The binder covers a largely helical surface of an Enterococcus XRE family transcriptional regulator, where a strip of nonpolar side chains runs beside several charged ones.

Target sequence: MDKGVADIVKIKQVLKQESVKSLVEGTGLSKSTISSLKSGTRKVEKLNLSAAIKLTEYSDQVFRPIIEIWGEKPKK

The starting design is a 92-residue minibinder: SNYYYDDYSAEDLIYLYNKVERELARTEQLPPPALRRRVAERLLELAEEVRRRIERKIASVSRGSEDYRRLRRLLRKLERTIRKIERLIARS

Predicted starting complex, target first:
Amino acid sequence: MDKGVADIVKIKQVLKQESVKSLVEGTGLSKSTISSLKSGTRKVEKLNLSAAIKLTEYSDQVFRPIIEIWGEKPKK
Amino acid sequence: SNYYYDDYSAEDLIYLYNKVERELARTEQLPPPALRRRVAERLLELAEEVRRRIERKIASVSRGSEDYRRLRRLLRKLERTIRKIERLIARS
Repeated sequence: MDKGVADIVKIKQVLKQESVKSLVEGTGLSKSTISSLKSGTRKVEKLNLSAAIKLTEYSDQVFRPIIEIWGEKPKK
Repeated sequence: SNYYYDDYSAEDLIYLYNKVERELARTEQLPPPALRRRVAERLLELAEEVRRRIERKIASVSRGSEDYRRLRRLLRKLERTIRKIERLIARS
């Protein structure tokens, strides 16, 4: 399993869907960083790699239950 | 919300229940408590969706059928699992 992936689409999705508190607590990034990304003051495309990876990992964990439960209908 | 017409069989719903159980076991093992809580909150939403589908299927089958009895047992199991998820959220 490849770790250290940064995915701008996933990052933008969790910034839209998740609260500041959940993102700070789940990623360890600062409140100012998360708030500025949500407001657009800081650009997602200019994140340092470590921060981008943490946000991507957060997205993967939060969305995993959807993918595992609903991603494919069981075959007969 | 994800409303689908019910094309799931009793077997499909049992499979979905087993997936919920597997994801709960994995979620309990996540190291960061805040991430574990957030993932468990998501899992609760999905488990409630599975519950609603089971309830709809129960309403669509004959009360005397084997599928009715299987689905009623499955519903009780899922309700216990939902309580486990709720407790996991609360203790984080």

Every structure and binding outcome here is predicted by computation, and none is measured. Each candidate is compared with the parent sequence, the best design up to that point.

## Candidate 1

What does E23Q do in the binder's first helix?

Predicted affinity is lower. Glu23 forms a salt bridge with target Arg64 and lies against Pro65, Glu68 and Ile69. Neutral glutamine cannot keep that bridge, a possible cause, but this candidate has no reliable pose to inspect.

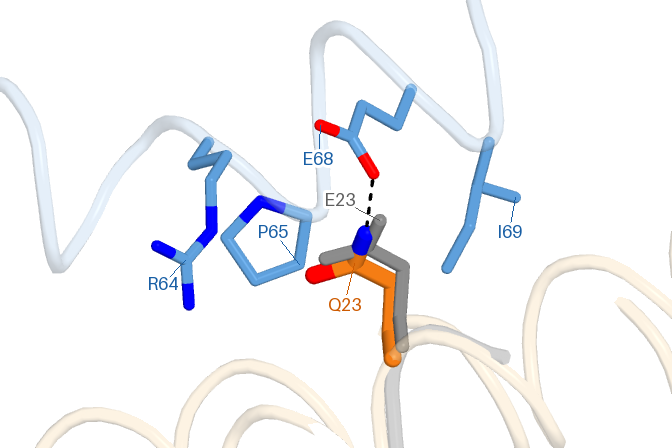
E23Q is shown with the old side chain gray, the new one orange, and target Arg64, Pro65, Glu68 and Ile69 blue. Only one of the repeated predictions is pictured each time, with dashes for its possible hydrogen bonds; only those that persist from model to model count as bonds in the text.

## Candidate 2

How does the loop replacement L30I fare?

It ranks better and enters the parent sequence. Leu30 only grazes target Gln61, whereas Ile30 rests against it. Branching nearer the backbone may put nonpolar bulk within easier reach.

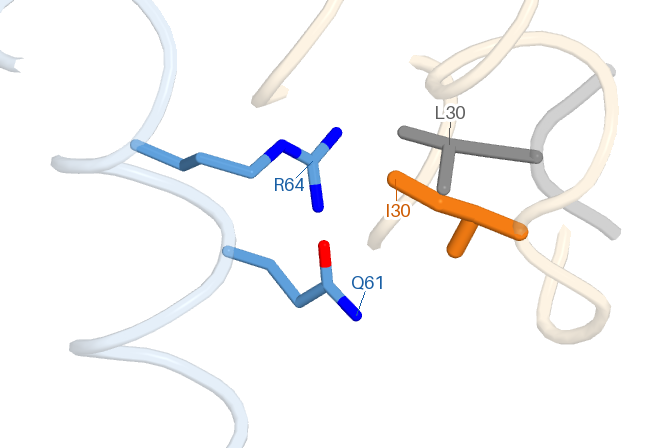
L30I appears with target Gln61 and Arg64.

## Candidate 3

Does E66R, a charge reversal in the binder's third helix, matter?

The ranking is about level, so it is not kept. Neither side chain makes a lasting contact with the target.

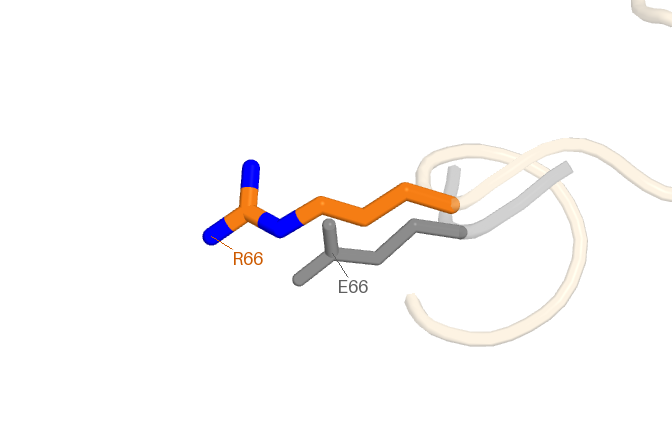
E66R has no target residue near enough to draw.

## Candidate 4

What follows from V39T in the second helix?

A large predicted loss follows. Val39 nestles against target Gln61, Val62 and Pro65. Threonine swaps a methyl for a hydroxyl, which may be costly to bury in this parent sequence, though the modelled placement is too uncertain to tell.

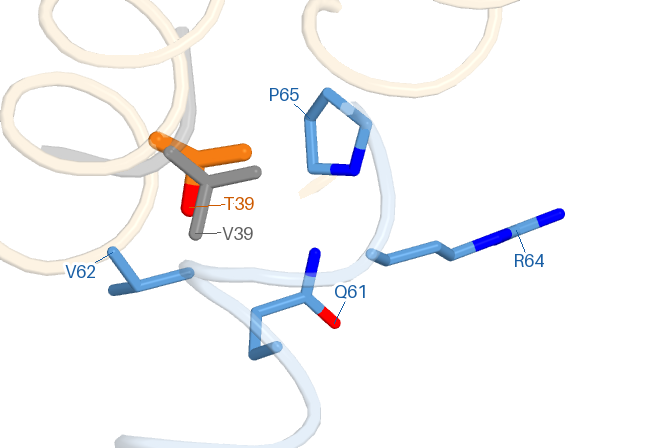
V39T is drawn with target Gln61, Val62, Arg64 and Pro65.

## Candidate 5

What happens when E23Q joins R42Y and L46A, both in the second helix?

The design is predicted to bind far more tightly, and all three are carried forward. Arg42 pairs with target Glu18 and touches Phe63. Tyr42 instead hydrogen-bonds to target Gln17 and Glu18 while packing against Glu18, Val62, Phe63 and Ile66, so it serves polar and nonpolar neighbours alike.

Leu46 spans target Pro65, Ile66, Ile69 and Trp70, whereas little Ala46 touches Ile66 and hydrogen-bonds through its backbone to Trp70. Gln23 keeps its packing but loses the bridge to target Arg64. Binder Arg38 and Leu43 gain contacts with target Val62 and Pro65 respectively, suggesting a closer-seated helix, although binder Ile30 leaves Gln61. This comparison cannot credit any single replacement.

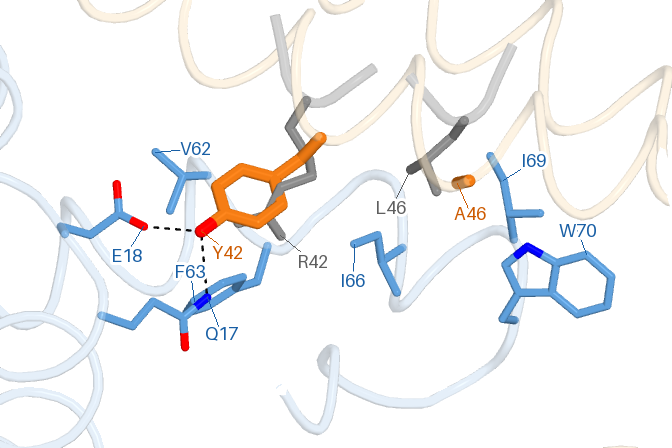
R42Y and L46A appear among target Gln17, Glu18, Val62, Phe63, Ile66, Ile69 and Trp70.

## Candidate 6

How does S1W at the amino terminus combine with L35D and A46V in the second helix?

The trio ranks far worse, with no dependable pose. Ser1 has no steady contact, Leu35 lies on target Tyr58 and Gln61, and Ala46 sits against target Ile66. Burying aspartate's charge or crowding in valine could each hurt, but the effects cannot be separated.

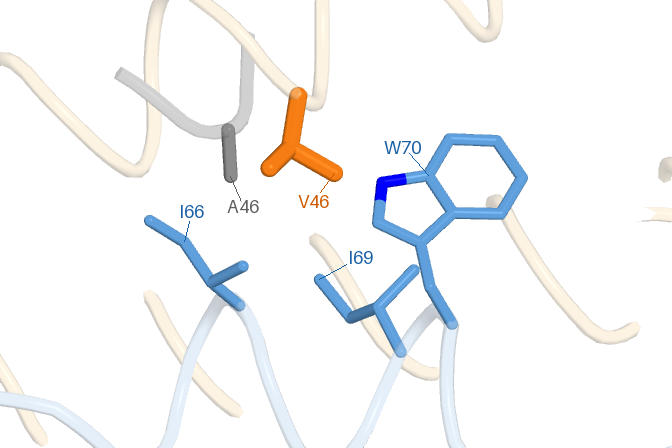
A46V is shown with target Ile66, Ile69 and Trp70.

## Candidate 7

What is the effect of Y4D in the opening loop?

Predicted affinity hardly moves, and Tyr4 stays. Asp4 gives up tyrosine's contact with target Trp70, and binder Tyr3 lets go too, suggesting that these loop contacts contribute little.

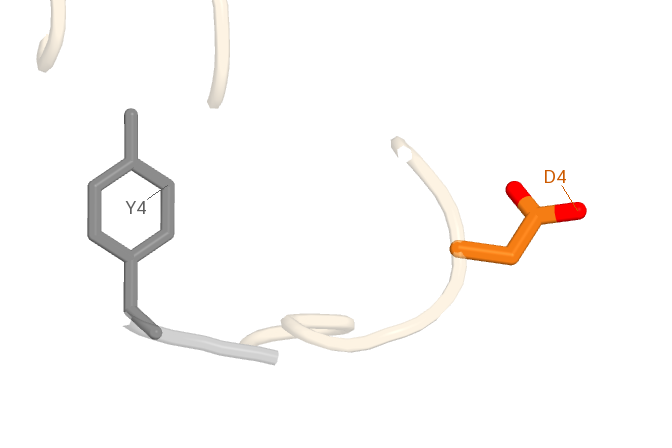
Y4D is shown with the old binder overlaid on the new pose and no target residue close enough to draw.

## Candidate 8

How does an aromatic replacement, A46F, fare?

It is predicted to weaken binding greatly. Phe46 reaches target Ile69 and Trp70 but loses alanine's Ile66 contact and backbone hydrogen bond. The binder shifts, and its Tyr3, Tyr4 and Tyr8 all leave target Trp70. The ring probably needs more room than the original pose allows.

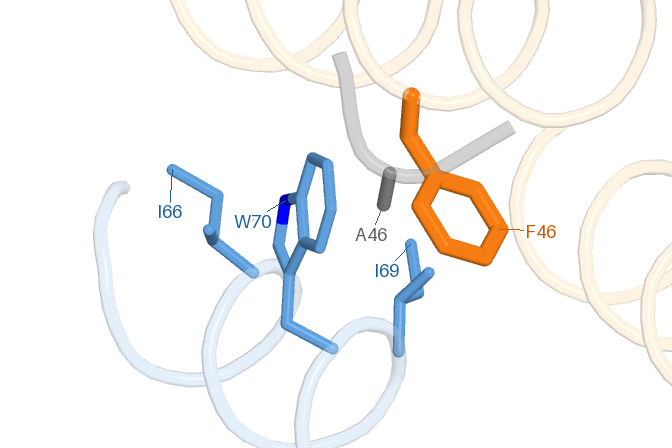
A46F appears beside target Ile66, Ile69 and Trp70.

## Candidate 9

What does R38L do in the second helix?

Predicted affinity is much lower. Arg38 makes a salt bridge with target Glu18 and leans on Val62, while Leu38 meets only target Ser22. Binder Leu35 and Ala46 also lose packing against target Tyr58 and Ile66 respectively. The charge pair may help hold this helix in place.

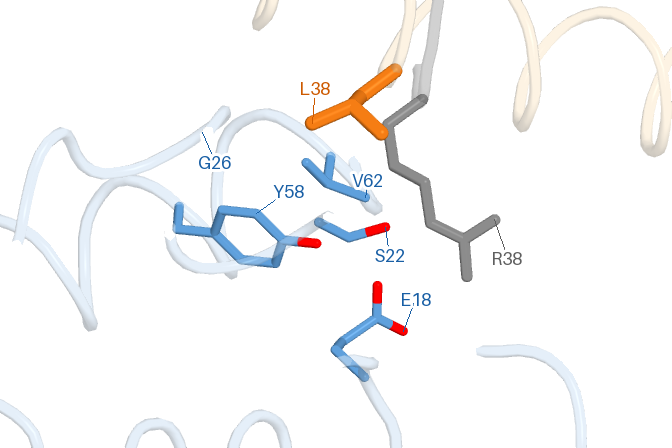
R38L is drawn with target Glu18, Ser22, Gly26, Tyr58 and Val62.

## Candidate 10

And R38V at the same position?

This too ranks far worse. Val38 touches target Ser22 and preserves the Val62 contact, yet cannot pair with Glu18. Both nonpolar replacements lack the salt bridge, making it the likely common cause.

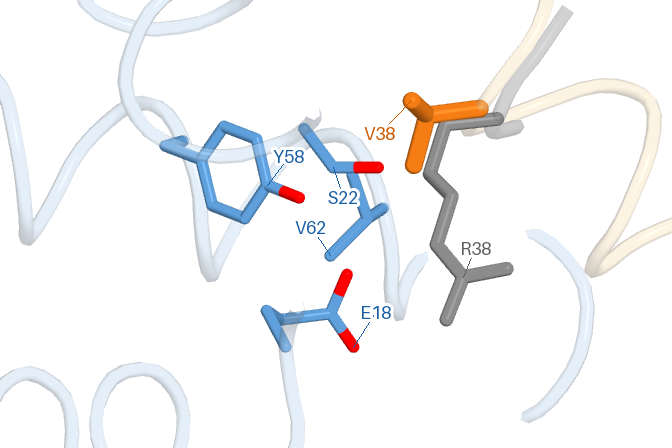
R38V appears with target Glu18, Ser22, Tyr58 and Val62.

## Candidate 11

What if A46L restores the starting residue?

The predicted loss is large. Leu46 touches more of the target, covering Pro65, Ile66, Ile69 and Trp70, but the backbone hydrogen bond disappears. Binder Val20 and Leu43 also come away from target Ile69 and Pro65, as though leucine props the surfaces apart. This reversal isolates alanine's value in the parent sequence.

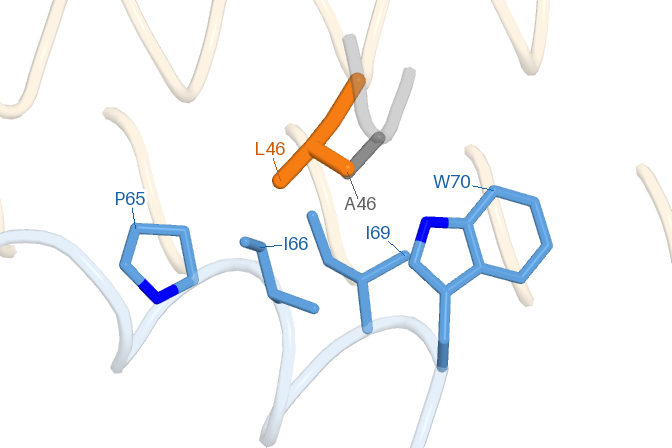
A46L is shown against target Pro65, Ile66, Ile69 and Trp70.

## Candidate 12

How does A46H, with its polar ring, compare?

It is predicted to bind more weakly. His46 contacts target Pro65, Ile66 and Trp70 and hydrogen-bonds to Trp70. Binder Gln23 and Thr27 gain hydrogen bonds to target Arg64, while binder Lys19 loses one to the backbone of target Glu68. The new bonds may partly offset the bulk, since the loss is smaller than with leucine or phenylalanine.

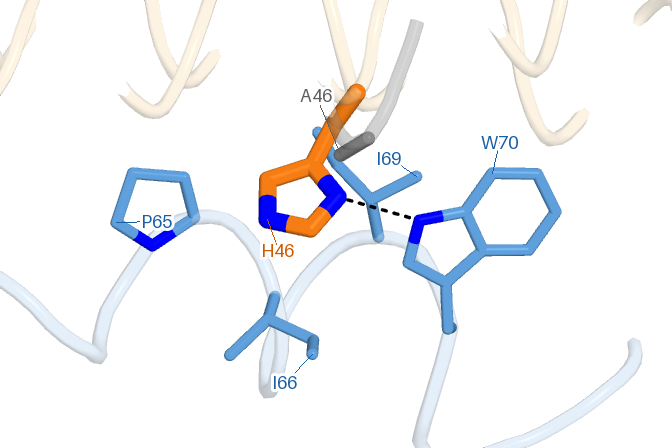
A46H is drawn with target Pro65, Ile66, Ile69 and Trp70.

## Candidate 13

What comes of Y42Q?

The candidate ranks worse. Gln42 still lies against target Val62, Phe63 and Ile66 but lacks tyrosine's hydrogen bonds to Gln17 and Glu18. The longer, rigid tyrosine seems better able to span both patches.

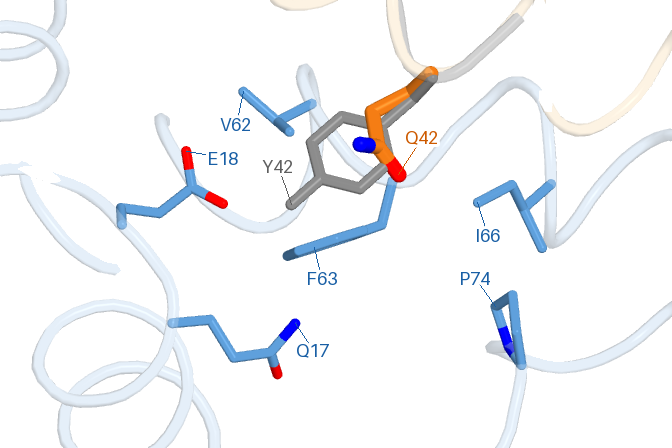
Y42Q appears among target Gln17, Glu18, Val62, Phe63, Ile66 and Pro74.

## Candidate 14

What do R26K in the first helix and A34R and L43W in the second do together?

Predicted affinity is far lower, and the binder cannot be placed with confidence. In the parent sequence, Arg26, Ala34 and Leu43 touch target Arg64, Glu25 and Pro65 respectively. Tryptophan might crowd the proline, but no replacement can be singled out.

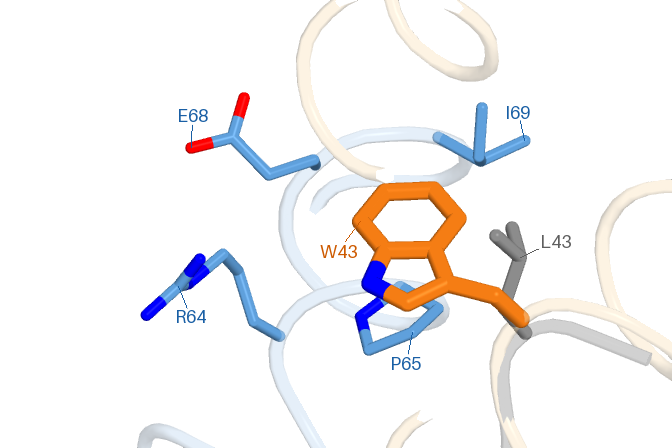
L43W is shown with target Arg64, Pro65, Glu68 and Ile69.

## Candidate 15

How does V39T fare in the present parent sequence?

This time it brings a predicted gain and is kept. Similar in shape to valine, Thr39 retains the packing against target Val62 and Pro65, and binder Ile30 regains target Gln61. These contacts do not clearly explain the contrast with candidate 4, but the effect evidently depends on the replacements adopted since.

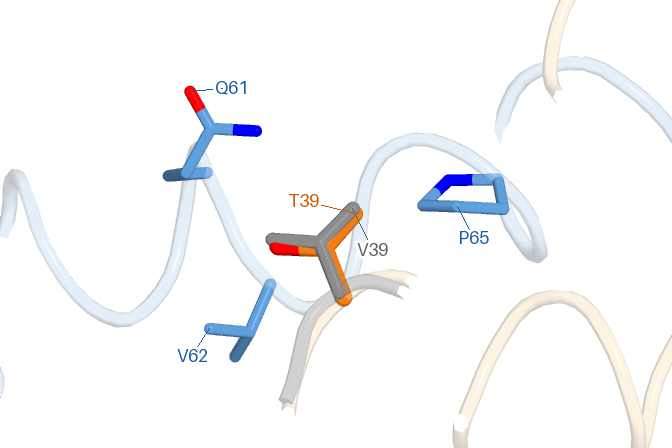
V39T appears beside target Gln61, Val62 and Pro65.

## Candidate 16

Does Y4L in the opening loop make a difference?

It ranks about the same and is set aside. Neither Tyr4 in this parent sequence nor Leu4 holds steadily to the target, consistent with a peripheral position.

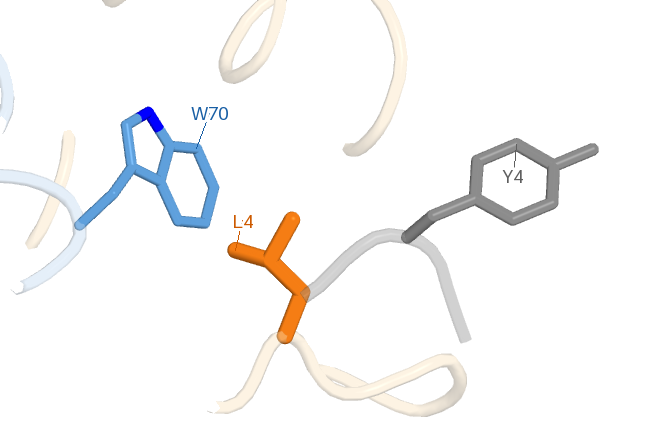
Y4L is shown with target Trp70, the old binder overlaid on the new pose.

## Candidate 17

What does E49R do in the second helix?

Predicted affinity is essentially unchanged, so Glu49 remains. Arg49 keeps the contact with target Trp70 and adds a salt bridge to Glu72. Meanwhile binder Tyr42 loses its hydrogen bond to target Gln17, which may cancel any benefit.

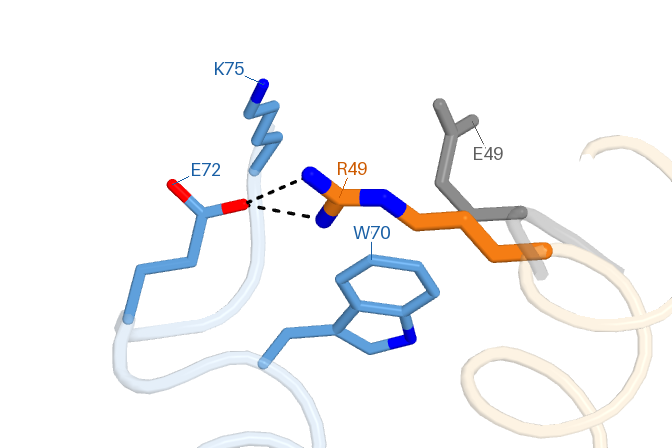
E49R is drawn with target Trp70, Glu72 and Lys75.

## Candidate 18

How does the loop respond to I30T?

There is no clear predicted gain or loss, and Ile30 stays. Thr30 trades packing against target Gln61 for a hydrogen bond, and binder Thr39 bonds to Gln61 too. The two arrangements appear comparable.

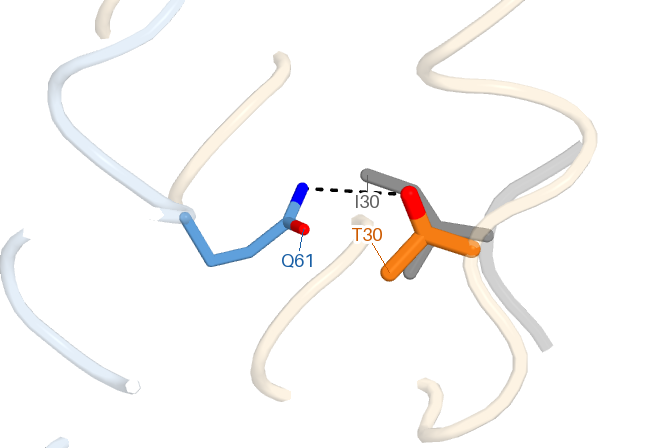
I30T appears beside target Gln61.

## What this target wants

The best design is candidate 15, which carries E23Q, L30I, V39T, R42Y and L46A. It has a confidently modelled interface and is predicted to bind far more tightly than the start.

Final sequence: SNYYYDDYSAEDLIYLYNKVERQLARTEQIPPPALRRRTAEYLLEAAEEVRRRIERKIASVSRGSEDYRRLRRLLRKLERTIRKIERLIARS

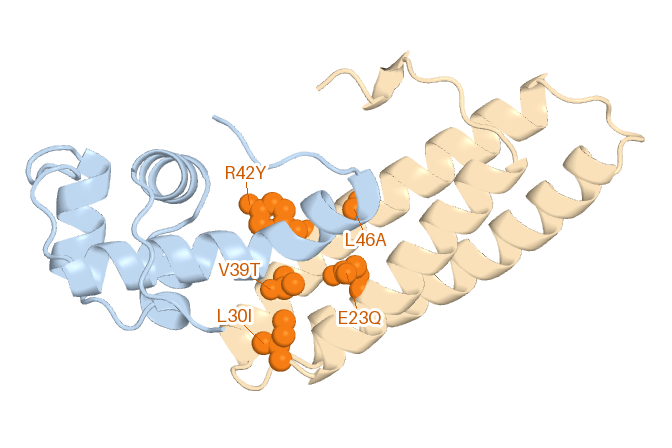
The final complex shows the target in pale blue and the binder in pale orange, with side chains that differ from the start as orange spheres.

The predictions favor an interface carried by the binder's second helix: arginine at 38 to pair with target Glu18, tyrosine at 42 to link target Gln17 and Glu18 with the nonpolar patch, and small alanine at 46 against target Ile66 and Trp70. Around these, binder Tyr8, Leu16, Val20 and Val50 cover target Ile69 and Trp70, though their importance is untested. Isoleucine or threonine at binder position 30 suits target Gln61.

The predictions disfavor bulk at binder position 46, nonpolar replacements at 38 and glutamine at 42. Other choices depend on context: Thr39 is favored only after positions 23, 42 and 46 change, and Gln23, unfavorable alone, has no demonstrated benefit of its own.